Researcher: The target is a nucleotidyltransferase from Phycisphaerae, with this sequence: MVKQELTTRLRTAIEHSPYRPSIKSVAVFGSHLHGTAGPDSDIDVLIDFTPEATIGLLEFIEIQEQLTAALGRKVDLLTPQSLSKYFRNQVLHEAQPVYEA

The starting minibinder is: NQKKFEELYLAYYRKLKRKAQEYGFSSEQIERMLKTFPRLYRKFIYLLKAWLARNGEGGGDDDDDDPIDDLIDLLEYILRMLEMQIKLKLARQ

This is the structural model for those sequences.
Amino acid sequence: MVKQELTTRLRTAIEHSPYRPSIKSVAVFGSHLHGTAGPDSDIDVLIDFTPEATIGLLEFIEIQEQLTAALGRKVDLLTPQSLSKYFRNQVLHEAQPVYEA
Amino acid sequence: NQKKFEELYLAYYRKLKRKAQEYGFSSEQIERMLKTFPRLYRKFIYLLKAWLARNGEGGGDDDDDDPIDDLIDLLEYILRMLEMQIKLKLARQ
């Protein structure tokens, strides 16, 4: 289970982000939910952008860096489109929602 | 086959690098772009292996086109984000 402090920090970071108008939803998934995280494990964050978003590669990286700074842990930022069809539905089902526009 | 995955990854990595250089992104910008590329690839491979382990598949899917197609989808998505960044750059000057 992801700790409330991390989800609050993540939500606050998204709410204050200059990219918030482009963000449809944010959730946490991966090893932190399954209890397989090592002490140096990155936090897996699933972000879904609006259809109107104009987020380029450098802006995607900037969001990842901003979230890393806000959480004090490395964030691996992923989108639903970057997930393999093999595990996409499982990830979407298991992810813990943090922000919804 | 892991070798097929690595060959495909390298082809797209080189394509991303060449395209970013062509449109005049700074060395720093290109380095940041290139760092995210292996990160996304490694995460994809990790999640795929974890999923296969949980679902009881014993052998590799060397001939399975679906994992390769999914990797192509990821790599193309990264290139589309670069293309969006190029459009943003050109719109500014």

Modeller: The structures and binding effects described here may be believable, but all are computed and none measured.

Researcher: What does Q29->K, in the binder's second helix, do?

Modeller: The mutant ranks far lower than the starting design. Q29 rests against the target's L58, and with lysine the complex has no reliable predicted arrangement. A positive charge may be unwelcome beside that hydrophobic side chain.

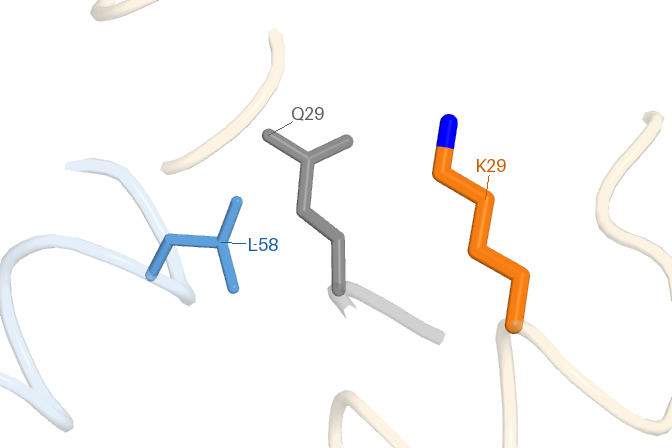
Q29->K is overlaid on the earlier pose near the target's L58, with the old side chain gray, the new one orange and target residues blue. The close-ups each come from a single predicted structure, whose polar contacts are dashed; the discussion ignores those that don't recur across predictions.

Researcher: And R39->F, further along that helix?

Modeller: Predicted affinity falls sharply. Arginine forms a salt bridge with the target's D76, which phenylalanine cannot do, and the binder's placement becomes uncertain. This acidic spot probably needs a positive partner.

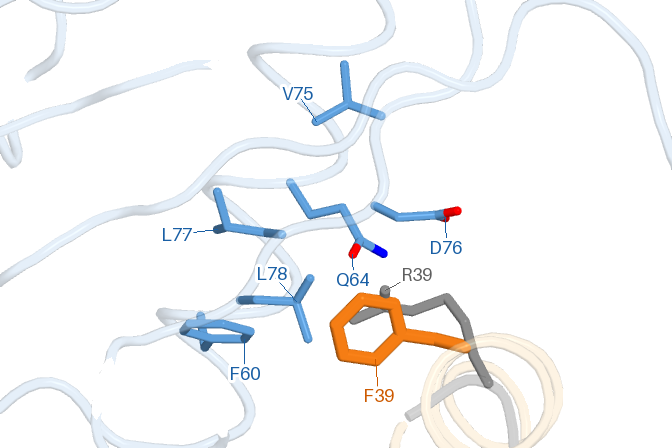
R39->F is shown with target residues including Q64, D76 and L77.

Researcher: How does L74->E fare, in the third helix?

Modeller: It ranks much lower. Glutamate still touches the target's S82, as leucine does, but the binder's K43 loses its salt bridges to D44 and D76, and its F44 leaves S84. A charge in place of a hydrophobic side chain seems to unsettle the neighbouring helix.

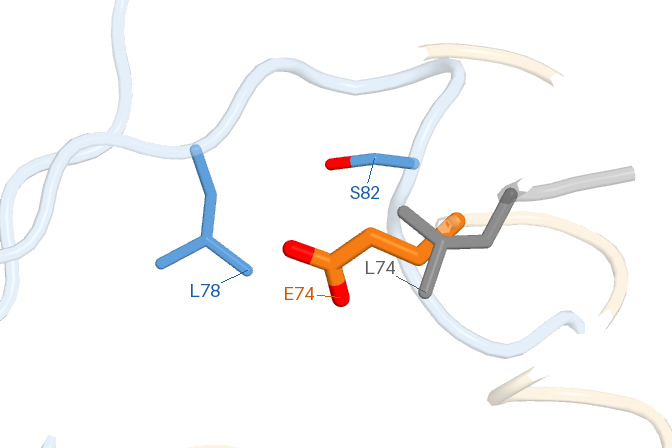
L74->E is shown with the target's L78 and S82.

Researcher: What about Q29->S?

Modeller: Predicted affinity drops steeply, and no dependable binding mode emerges. Serine is uncharged, so charge alone cannot explain both results here. Glutamine may offer the right combination of reach and neutrality to cover the target's L58.

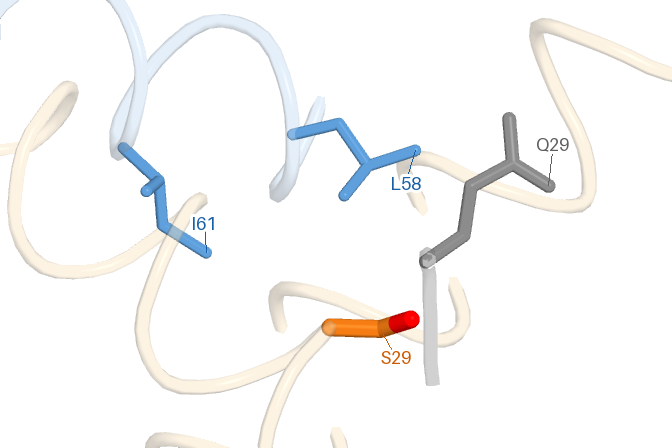
Q29->S is overlaid on the earlier pose beside the target's L58 and I61.

Researcher: What happens with Q85->M, in the third helix?

Modeller: That mutant ranks far lower. Glutamine lies against the target's G56 and L58 and hydrogen-bonds to the backbone of L57, L58 and E59. With methionine, the docking is unresolved. It is similar in size but lacks the amide, which suggests those bonds anchor the helix.

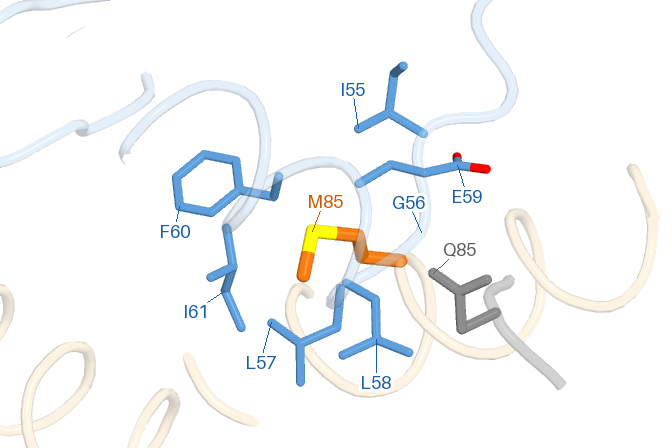
Q85->M is overlaid on the earlier pose by the target's G56, L57, L58 and E59.

Researcher: And D70->Q, earlier in the same helix?

Modeller: Predicted affinity rises, and this mutant becomes the incumbent. Glutamine gives up aspartate's salt bridge with the target's K85, but keeps the hydrogen bonds to S84 and the K85 backbone and reaches Y86 as well. The binder's Y77 also gains contact with S82. The broader fit may outweigh the charge pair.

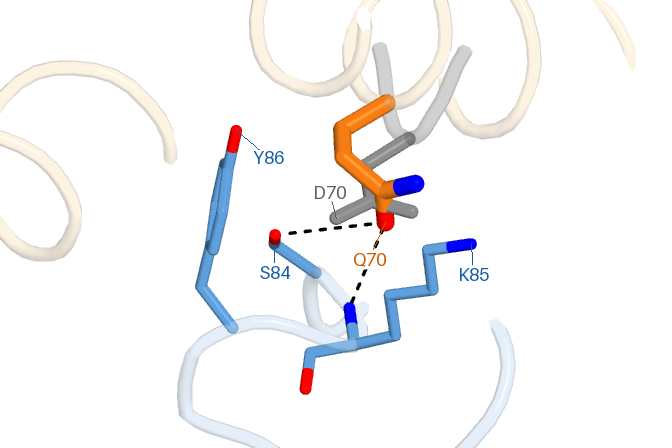
D70->Q is shown with the target's S84, K85 and Y86.

Researcher: With Q70 in place, what does D66->H do in the binder's acidic loop?

Modeller: The ranking is essentially unchanged, so the incumbent stays. Either side chain only grazes the target's Y86, suggesting that the position matters little. A hydrogen bond appears between the binder's R54 and the target's Q90, without evident benefit.

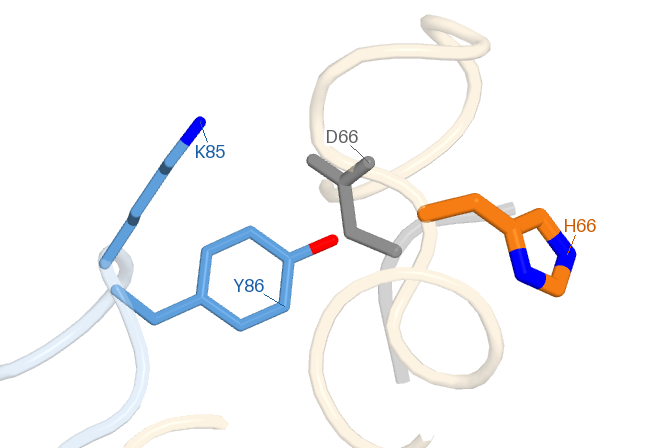
D66->H is shown with the target's K85 and Y86.

Researcher: How about L48->D, in the second helix?

Modeller: A large fall in predicted affinity follows. Leucine sits against the target's Y86, whereas aspartate makes no lasting contact. The binder's W51 also loses its hold on Y86, and F44 separates from S84. That aromatic ring apparently wants a nonpolar neighbour here.

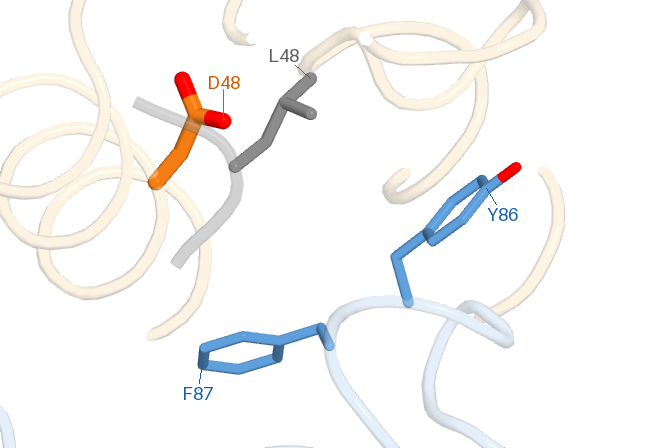
L48->D is shown with the target's Y86 and F87.

Researcher: What of F25->L, in the loop before the second helix?

Modeller: It ranks far below the incumbent. Phenylalanine contacts the target's L58, and with leucine the model cannot place the binder convincingly. Both are hydrophobic, so the ring's size or shape probably matters, either for covering L58 or for supporting the binder's fold.

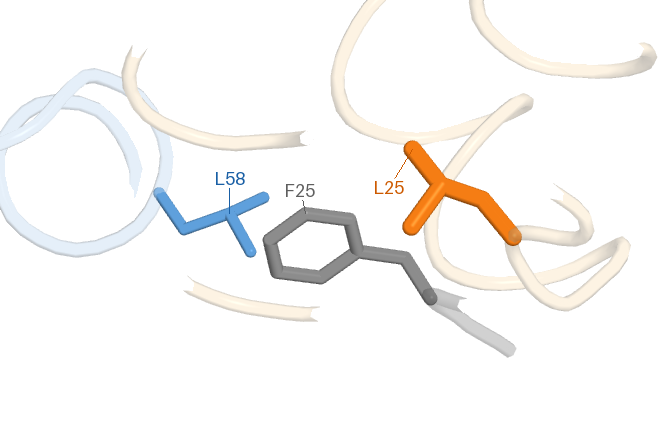
F25->L is shown with the target's L58.

Researcher: And L88->W, late in the third helix?

Modeller: Predicted affinity falls a long way. Leucine touches the target's T54, and tryptophan extends to I55 and G56 too, while the binder's Q70 and Q85 also gain contacts. However, its F44 leaves S84, L48 leaves Y86, and W51 loses its bond to the Y86 backbone. The bulky ring may shift the binder, trading distant contacts for local ones.

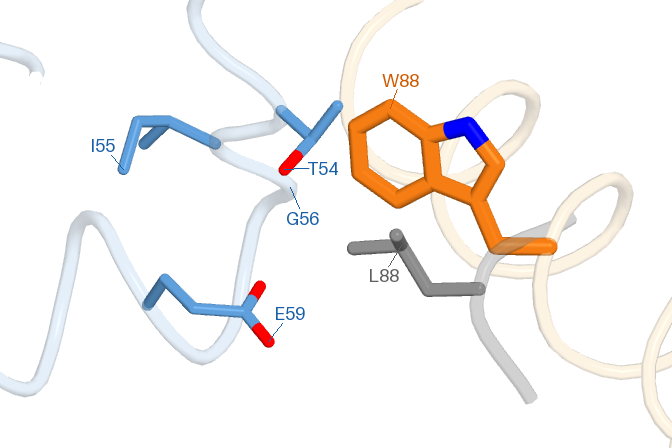
L88->W is shown with the target's T54, I55, G56 and E59.

Researcher: What does Q70->R do?

Modeller: The mutant ranks much lower. Glutamine fits along the target's S84, K85 and Y86, but arginine leaves the predicted complex ill-defined. It may be too long, or repelled by K85, problems that neither glutamine nor aspartate would have.

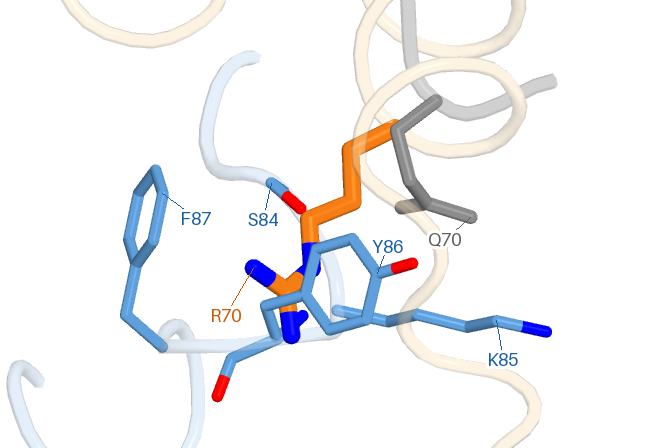
Q70->R is overlaid on the earlier pose near the target's S84, K85, Y86 and F87.

Researcher: And M33->R, in the second helix?

Modeller: Predicted affinity plunges. Methionine nestles against the target's L57 and L58, and with arginine there is no trustworthy pose. Burying a charge against those leucines is probably costly.

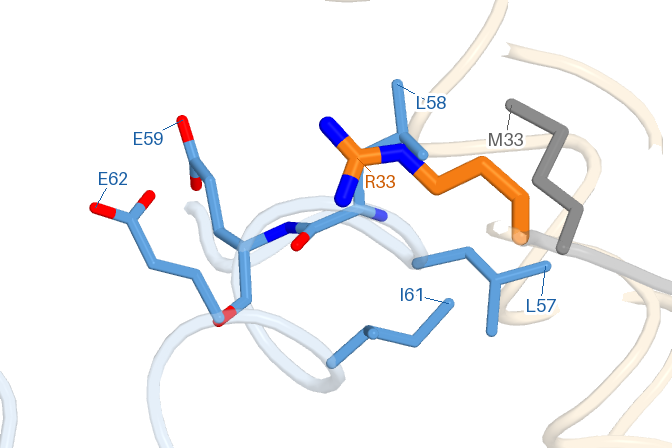
M33->R is overlaid on the earlier pose by target residues including L57, L58 and I61.

Researcher: How does F44->N fare, in the same helix?

Modeller: It ranks higher and takes over as the incumbent, keeping Q70. Phenylalanine simply leans on the target's S84, whereas asparagine hydrogen-bonds to the backbone of S82 and S84 and touches F87. The binder's L40 gains contact with S82, and L48 with F87. Meanwhile its T36 leaves I61, P67 leaves Y86, and W51 loses its bond to the Y86 backbone. Satisfying the target's exposed backbone with a small amide plausibly outweighs those losses.

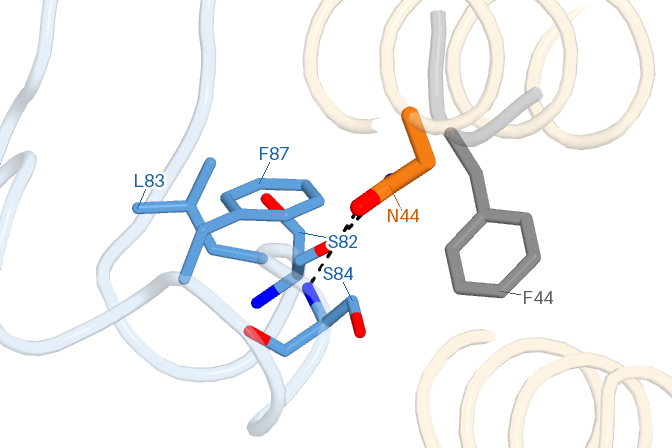
F44->N is shown with the target's S82, L83, S84 and F87.

Researcher: On top of N44 and Q70, what does L47->M do, a turn further on?

Modeller: Predicted affinity falls. Methionine keeps leucine's contacts with the target's F29 and F87 and adds L83. But the binder's R54 loses a hydrogen bond to H34 and a salt bridge to E94, and Q70 loses its bond to S84. Branched leucine may seat the helix better than the more flexible methionine.

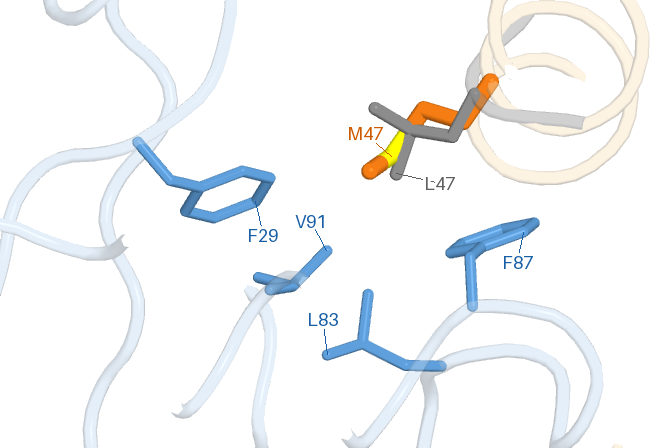
L47->M is shown with the target's F29, L83, F87 and V91.

Researcher: What about Q85->K?

Modeller: This one ranks far lower, with the binder's position left in doubt. Lysine can donate hydrogen bonds but cannot accept them, so it cannot reproduce glutamine's fit to the target's backbone from L57 to E59. As with methionine, the missing amide is the likely cause.

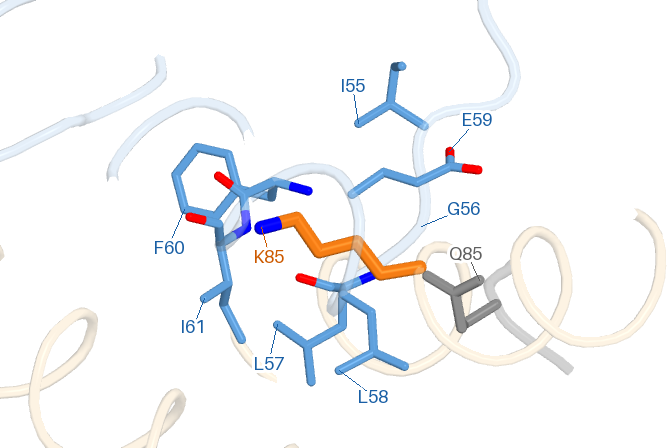
Q85->K is overlaid on the earlier pose by the target's G56, L57, L58 and E59.

Researcher: And Q70->D, restoring the starting residue?

Modeller: Predicted affinity holds about level, and the incumbent keeps Q70. In this background, glutamine's only contact is a hydrogen bond to the target's S84, which aspartate also makes while resting against that serine. The binder's Y77 gains packing with T79, and its R54 loses the bond to H34. Glutamine's earlier advantage seems to fade once N44 is present.

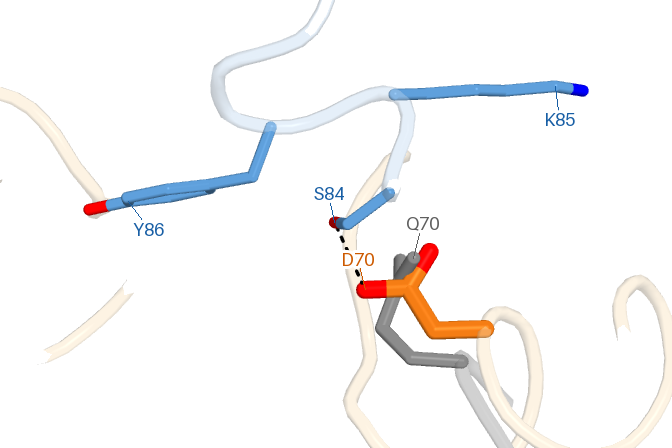
Q70->D is shown with the target's S84, K85 and Y86.

Researcher: What happens with R32->F, in the second helix?

Modeller: It ranks far lower. Arginine lies along the target's I61 and forms a salt bridge with E65, while phenylalanine merely brushes I61. The binder's Q85 also loses its bond to the E59 backbone. The site seems to suit a long side chain with a positive tip.

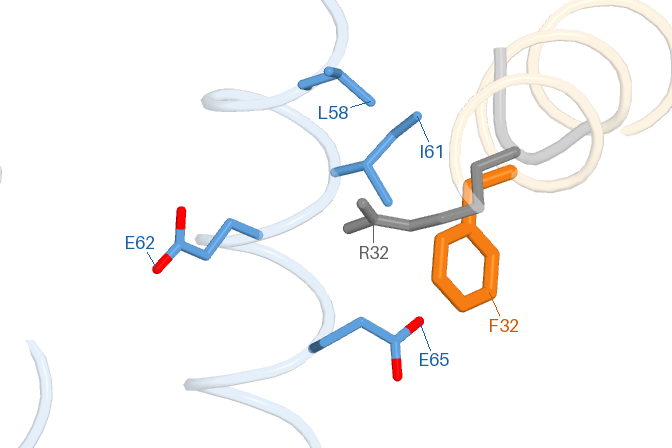
R32->F is shown with the target's L58, I61, E62 and E65.

Researcher: Which design comes out best overall?

Modeller: The incumbent, carrying D70->Q and F44->N. It ranks far higher than the start and has a confidently predicted interface. Its sequence is: NQKKFEELYLAYYRKLKRKAQEYGFSSEQIERMLKTFPRLYRKNIYLLKAWLARNGEGGGDDDDDDPIDQLIDLLEYILRMLEMQIKLKLARQ

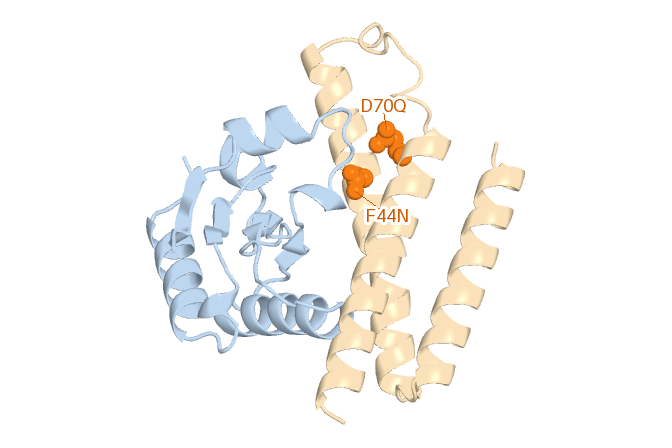
The final complex shows the target in pale blue and the binder in pale orange, with the changed side chains, N44 and Q70, as orange spheres.

Researcher: So what does this target want from a binder?

Modeller: The predictions favor nonpolar cover over its hydrophobic patches. The binder's F25 and M33, helped by neutral Q29, cover the region around the target's L57 and L58. The binder's L47, L48 and W51 meet the aromatic group of F29, Y86 and F87, and its L74 lies against S82.

They also favor amides facing exposed backbone: the binder's Q85 against L57 to E59, and its N44 against S82 and S84. Binder position 70 takes glutamine or, alongside N44, aspartate to bond with S84, but arginine is disfavored.

The target's acidic residues call for positive partners, with the binder's R32 at E65 and R39 at D76. Its K43, R54 and R92 also form salt bridges, though no mutant tests them directly.

The predictions argue against charges at binder positions 29, 33, 48 and 74, smaller side chains at 25 and 29, and replacing Q85, R32 or R39. Tryptophan at 88 and methionine at 47 are also disfavored, since extra local contact comes with losses elsewhere in the interface.